# Replacements in a nanobody against a LysR family regulator

The target is a LysR family transcriptional regulator from Gammaproteobacteria.

Target sequence: MKLNELLAFVTVVETGNITLAAERLNRVQSSISHRIRSLESSLDATLLDRKNDGCIPTEQGKILYEYALKMLNLADDCKHNITFQKDAD

Starting nanobody, numbered sequentially along the chain: QVQLQESGGGLVQAGGSLRLSCAASGTDIRFQGMGWYRQAPGKERELVASIIGSSLIRYADSVKGRFTISRDNAKNTVYLQMNSLKPEDTAVYYCAVALSYLSYPRGEYDYWGQGTQVTVSS

Modelled complex:
Amino acid sequence: MKLNELLAFVTVVETGNITLAAERLNRVQSSISHRIRSLESSLDATLLDRKNDGCIPTEQGKILYEYALKMLNLADDCKHNITFQKDAD
Amino acid sequence: QVQLQESGGGLVQAGGSLRLSCAASGTDIRFQGMGWYRQAPGKERELVASIIGSSLIRYADSVKGRFTISRDNAKNTVYLQMNSLKPEDTAVYYCAVALSYLSYPRGEYDYWGQGTQVTVSS
């Protein structure tokens, strides 16, 4: 489970569409699909469902979505705090 | 088209309370970053509170313990409960949405409401 896989998953949930997520992340669609598959394999879970020509999170996907937001935000907070420590010096 | 409509502003005495509402259309706020900002005359716009997901919430230090952000996913609406209001809380309050997690931590919001005036008299 990697941060770039979590970001790919969150972006698919936000856009409802793997192609739009790839565009937002400046990646090809196959890269996003591979990140999702790798994530699902590492968790032994199905995280996305296809309905009405879109992608929506499964119940397991909804659980991951909330944790993924927290993990990504903590990583961003860490980076921010390192920057402020440099500025304080 | 994403649209945000604020309501609930007005004139209130110091120590009083107001509840602001922000009704969203054109996006599902469940999967978006939402924020409340305020701007007093001659001052820069500042973050008041933000929420993403069910529980990732941030507050400005000046409002912690007095203001509470929440949302009702069924109504696609975000609220700001403002208690113990002070004259320095006087400002136009704006609702905003960030459509991407990439924008949310940087305070880069994609759509903004028209604003609602809050005036706290002493």

All structures and binding outcomes here are computed predictions, with no experimental measurements behind them.

## F31R and L56G

Is F31R with L56G an upgrade?

Result: No, a predicted downgrade from the starting design. Originally, binder Phe31 in CDR1 rests against target Val13, Pro57 and Tyr65, and binder Leu56 in CDR2 against target Leu69 and Asn73. The mutant docks differently: Arg31 finds no lasting partner, and Gly56 makes a backbone hydrogen bond to target Asn26. Lost hydrophobic packing probably matters, though neither replacement can be blamed alone.

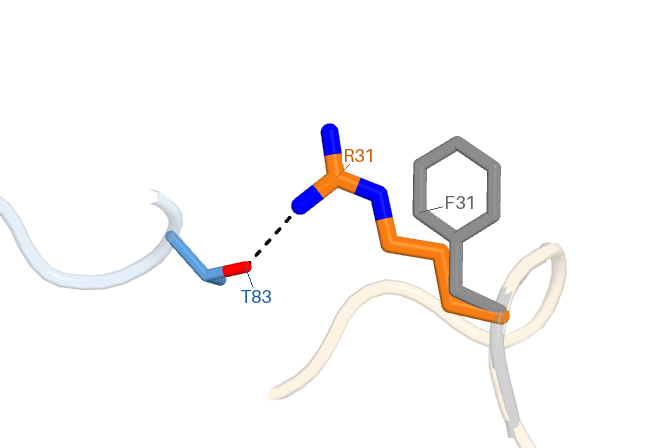
F31R near target Thr83, with the old binder overlaid on the new pose (old side chain gray, new orange, target residues blue). Only one of the repeated predictions is pictured each time, with dashes for its possible hydrogen bonds; only those that persist from model to model count as bonds in the text.

## Q32R

Should I worry that Q32R might wreck binding?

Result: Yes, binding is predicted to worsen greatly. Binder Gln32 only grazes target Glu14 and Tyr65, yet the mutant has no reliable placement on the target. These light contacts do not explain the loss.

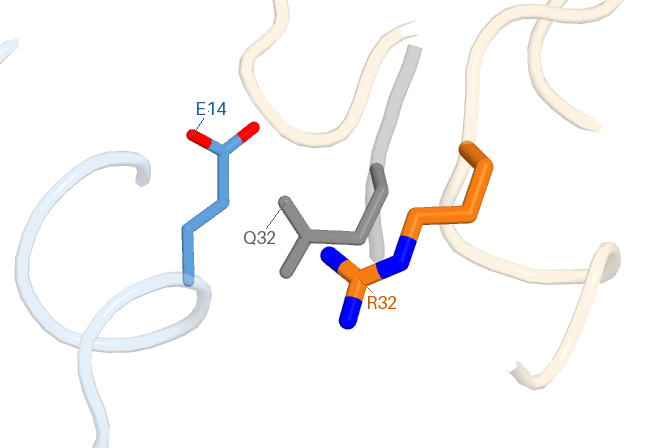
Q32R beside target Glu14.

## S100D

How does S100D affect the thermodynamic favourability of binding?

Result: It is predicted to fall sharply. Binder Ser100 in CDR3 sits against target Arg24. Aspartate might seem a natural partner for arginine, but no convincing complex emerges, perhaps because the space suits only a small side chain.

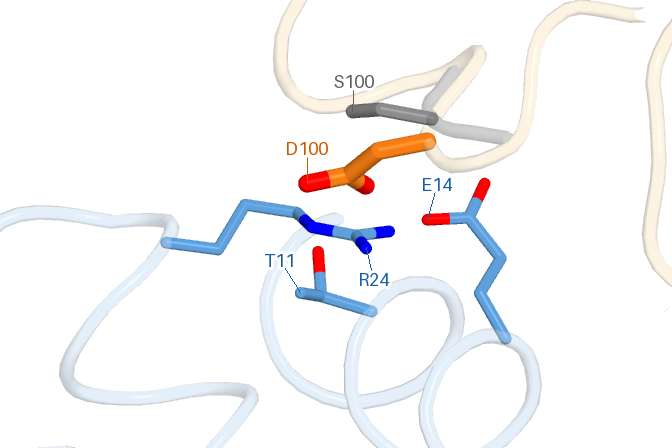
S100D overlaid on the earlier pose, with target Thr11, Glu14 and Arg24.

## Y101V and L102I

Is Y101V with L102I an upgrade?

Result: No, a large predicted downgrade. Binder Tyr101 lies against target Leu69 and Leu72 and hydrogen-bonds to Asp76 and the backbone of Leu72 and Asn73, while its own backbone bonds to target Glu14. Binder Leu102 touches target Leu7. The mutant cannot be placed reliably, plausibly because valine lacks tyrosine's reach and hydroxyl, although isoleucine's different branching may contribute.

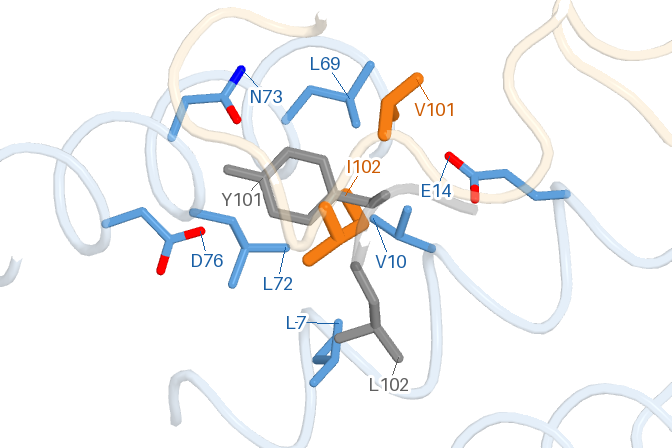
Y101V and L102I among target residues including Leu7, Leu69, Leu72 and Asp76.

## S54V and Y101L

Is there reason to fear that S54V with Y101L spoils binding?

Result: Yes, predicted binding is far weaker. Binder Ser54 hydrogen-bonds to target Glu66 through both backbone and side chain. This pair removes the hydroxyls of both Ser54 and Tyr101, and the mutant's position becomes uncertain. Either loss could be responsible.

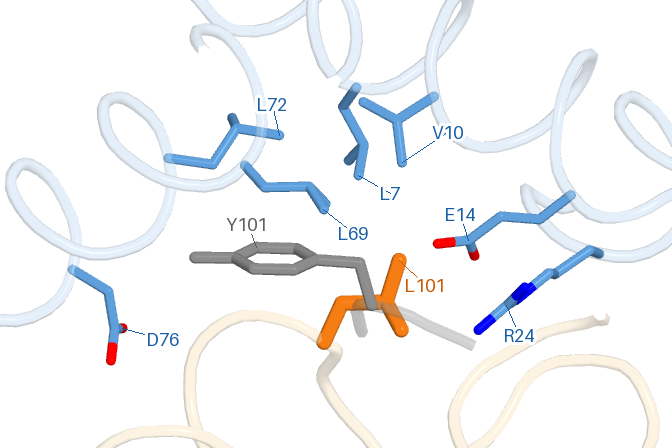
Y101L among target residues including Glu14, Leu69, Leu72 and Asp76.

## S100R

What does S100R do to the favourability of binding?

Result: It drops steeply in the prediction. Binder Ser100's contact with target Arg24 gives way to no dependable arrangement. Charge repulsion is possible, but aspartate also fares badly, so size is the likelier shared cause.

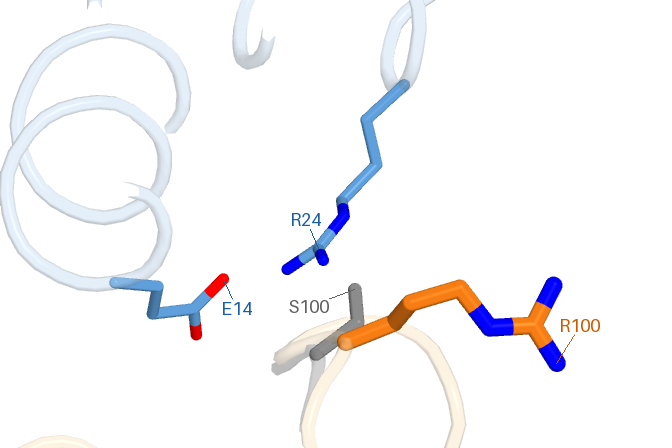
S100R overlaid on the earlier pose, with target Glu14 and Arg24.

## S100N

Is S100N an upgrade?

Result: No, a severe predicted downgrade. Even neutral asparagine, replacing the serine next to target Arg24, leaves the docking unresolved. Negative, positive and neutral replacements all lose and all are larger than serine, which suggests a tight space.

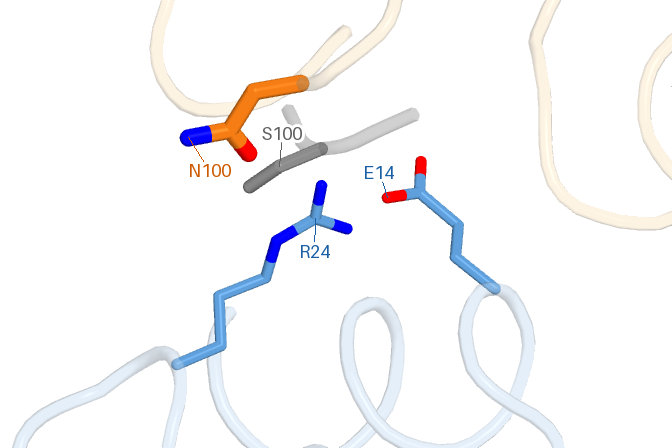
S100N beside target Glu14 and Arg24.

## P105A

Should I worry that P105A might wreck binding?

Result: No, it is expected to enhance it, and this mutant replaces the starting design as the running best. Binder residue 105 in CDR3 only brushes target Asp76, whether proline or alanine, so contacts do not explain the gain. Removing proline's backbone constraint may let the loop settle more comfortably.

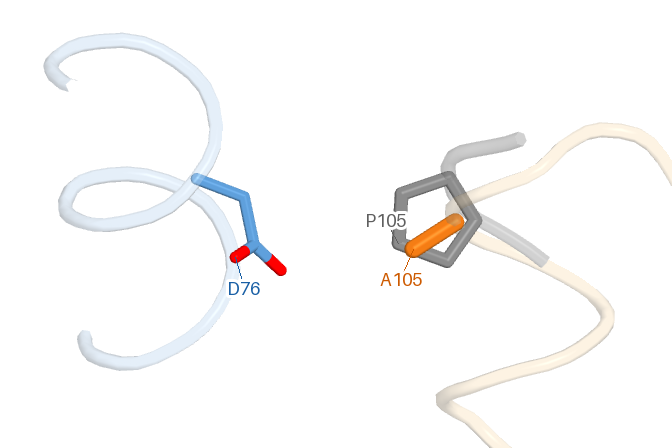
P105A beside target Asp76.

## I52F and Y101F

How does I52F with Y101F affect the favourability of binding?

Result: The computed favourability falls a long way. In the running best, binder Ile52 and Tyr101 both lean on target Leu69; the mutant has no trustworthy docking. Phe101 keeps the ring but loses the hydroxyl that bonds to the target helix, while Phe52 adds bulk. The two effects cannot be separated here.

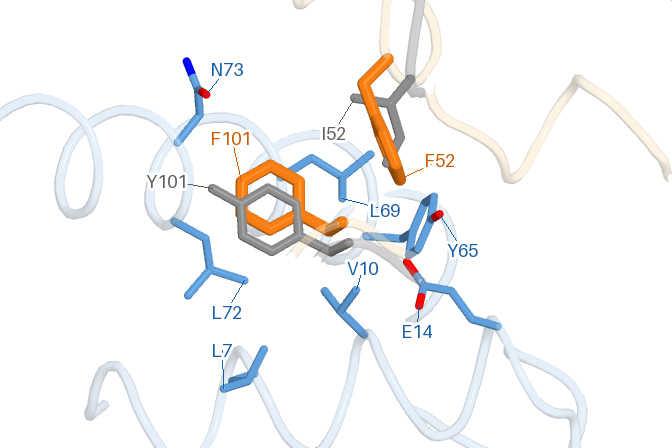
I52F and Y101F among target residues including Tyr65, Leu69, Leu72 and Asn73.

## R58S

Is R58S an upgrade?

Result: No, a major predicted downgrade. Binder Arg58 in CDR2 hydrogen-bonds to target Asn73. Serine is probably too short to span that gap, and the mutant yields no credible complex.

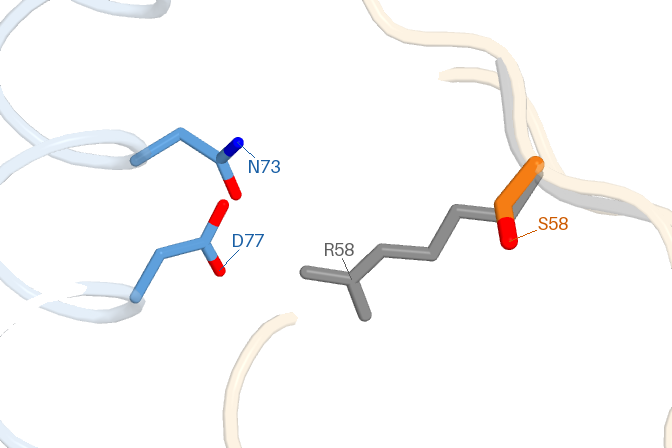
R58S overlaid on the earlier pose, with target Asn73 and Asp77.

## F31Y

Should I be concerned that F31Y might ruin binding?

Result: Yes, binding is predicted to become much worse. Binder Phe31 nestles against target Val13, Pro57 and Tyr65, whereas Tyr31 merely skims Glu14. The nanobody shifts, and its Leu56 loses contact with target Lys70. The added hydroxyl may be unwelcome on this largely nonpolar patch.

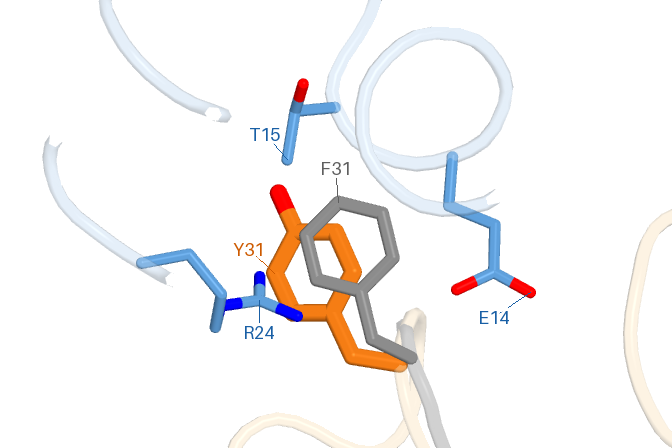
F31Y with the old binder overlaid on the new pose, near target Glu14, Thr15 and Arg24.

## F31W

How is the favourability of binding affected by F31W?

Result: It is predicted to go up, and F31W joins P105A in the running best. Binder Trp31 keeps phenylalanine's partners, target Val13, Pro57 and Tyr65. Its larger ring system may cover them more fully, outweighing a lost contact between binder Leu56 and target Lys70.

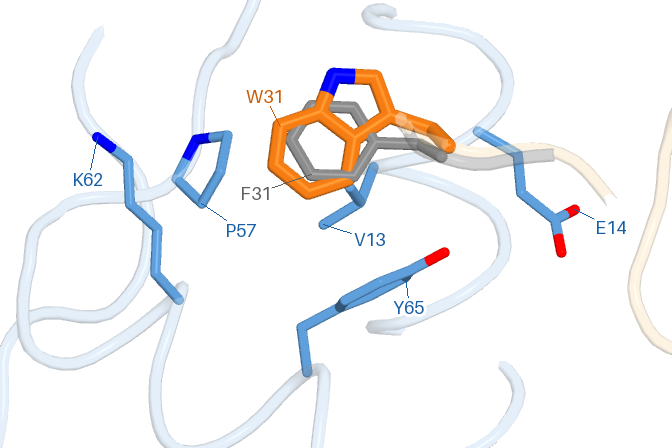
F31W with target Val13, Glu14, Pro57, Lys62 and Tyr65.

## Y101D

Is Y101D an upgrade?

Result: No, a steep predicted downgrade. Binder Tyr101's packing and hydrogen bonds give way to an undetermined docking. Aspartate probably cannot cover target Leu69 and Leu72, and it would bring negative charge near Glu14 and Asp76. This single replacement supports the importance of the tyrosine itself.

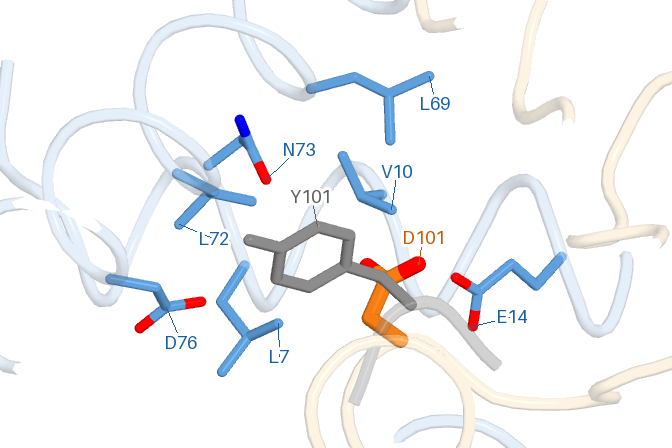
Y101D overlaid on the earlier pose, with target residues including Glu14, Leu69, Leu72 and Asp76.

## Q32R and L99D

Should I worry that Q32R with L99D might wreck binding?

Result: No, predicted binding improves, and both enter the running best. Where binder Gln32 only grazed target Tyr65, Arg32 hydrogen-bonds to the backbone of target Glu14. Binder Asp99 keeps leucine's backbone hydrogen bond to target Arg24 and adds a salt bridge to it. Binder Leu56 also regains target Lys70.

Q32R alone fares badly in the starting design, so its effect appears to depend on context. Asp99 may make the difference, but Trp31 and Ala105 are now present too.

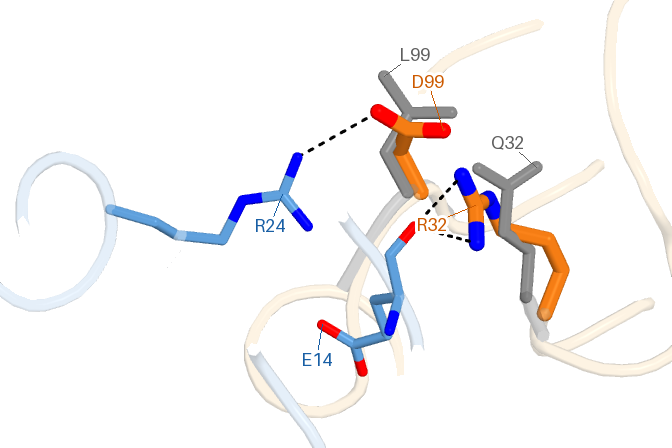
Q32R and L99D with target Glu14 and Arg24.

## S54Y

What happens to the favourability of binding with S54Y?

Result: It is predicted to plunge. Binder Ser54 hydrogen-bonds to target Glu66, whereas the mutant has no well-supported placement. Tyrosine carries its hydroxyl much farther from the backbone, probably too far to preserve that close fit.

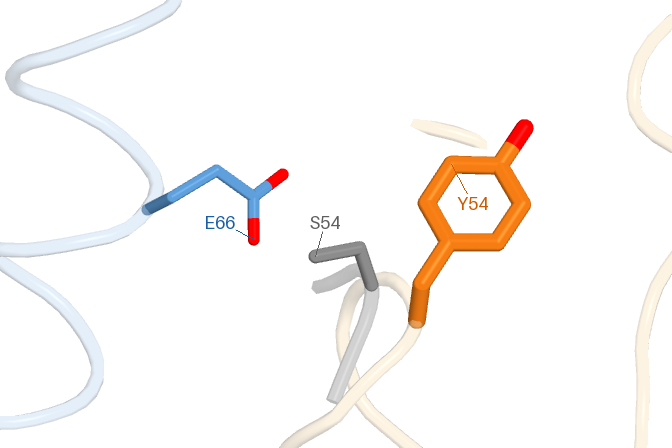
S54Y overlaid on the earlier pose, with target Glu66.

## W31Y

Is W31Y an upgrade?

Result: No, a predicted downgrade. Binder Tyr31 retains target Val13 and Tyr65 but loses Pro57. A close approach of like charges, binder Arg30 and target Lys62, also disappears without rescuing the mutant. Tyrosine again seems to cover this patch less well.

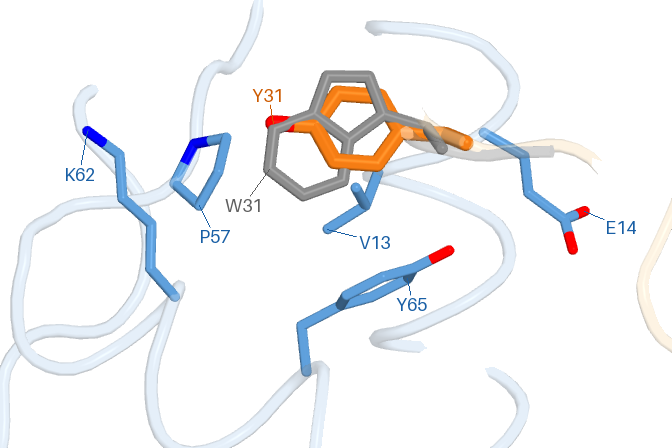
W31Y with target Val13, Glu14, Pro57, Lys62 and Tyr65.

## A105R

Is there reason to fear that A105R spoils binding?

Result: No, it is predicted to strengthen it, making this mutant the running best. Binder Ala105 hardly reaches target Asp76, but Arg105 lies against it, hydrogen-bonds to Asn73 and forms a salt bridge with Asp77. A long, positive side chain seems to suit this acidic stretch of helix. Binder Tyr101 also gains packing against target Asn73, while binder Asp99 loses its salt bridge to target Arg24.

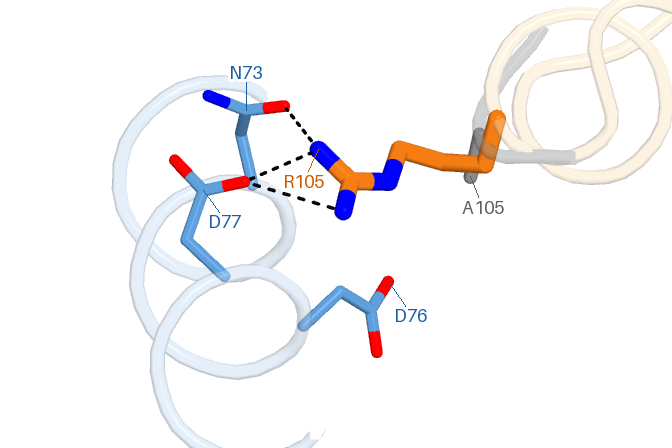
A105R with target Asn73, Asp76 and Asp77.

## What this target wants from a binder

The overall best design carries F31W, Q32R, L99D and P105R, and is predicted to bind far better than the start, with a confidently modelled interface.

Final sequence: QVQLQESGGGLVQAGGSLRLSCAASGTDIRWRGMGWYRQAPGKERELVASIIGSSLIRYADSVKGRFTISRDNAKNTVYLQMNSLKPEDTAVYYCAVADSYLSYRRGEYDYWGQGTQVTVSS

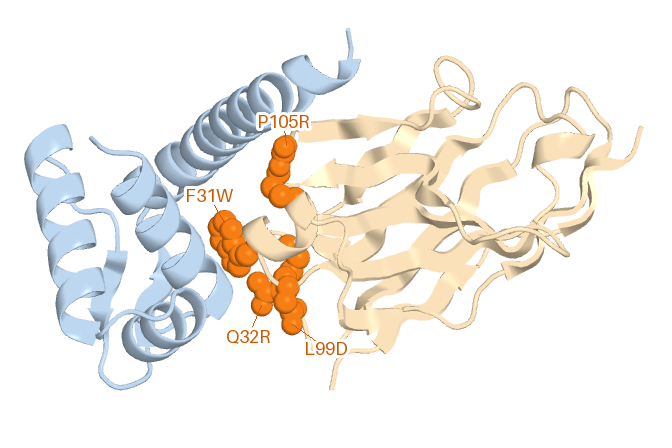
The whole final complex, with the target pale blue, the binder pale orange and side chains that differ from the start as orange spheres.

The predictions favour aromatic anchors at binder positions 31 and 101. Tryptophan does best at 31, covering target Val13, Pro57 and Tyr65. Tyrosine at 101 combines packing against target Leu69 and Leu72 with hydrogen bonds along the same helix. Binder Ile52, Leu56 and Leu102 add hydrophobic contacts, though none is tested alone.

Around these anchors, the predictions favour small serines at binder positions 54 and 100, facing target Glu66 and Arg24 respectively, and arginines at 58 and 105, both reaching target Asn73 and Asp77. Binder Arg32 and Asp99 are supported only as a pair, and the Asp99 salt bridge is absent from the final model.

The predictions argue against tyrosine at binder position 31, larger side chains at 54 or 100, shortening Arg58 and giving up Tyr101. A nearby opposite charge is not enough to justify a replacement, since the side chain apparently also has to fit.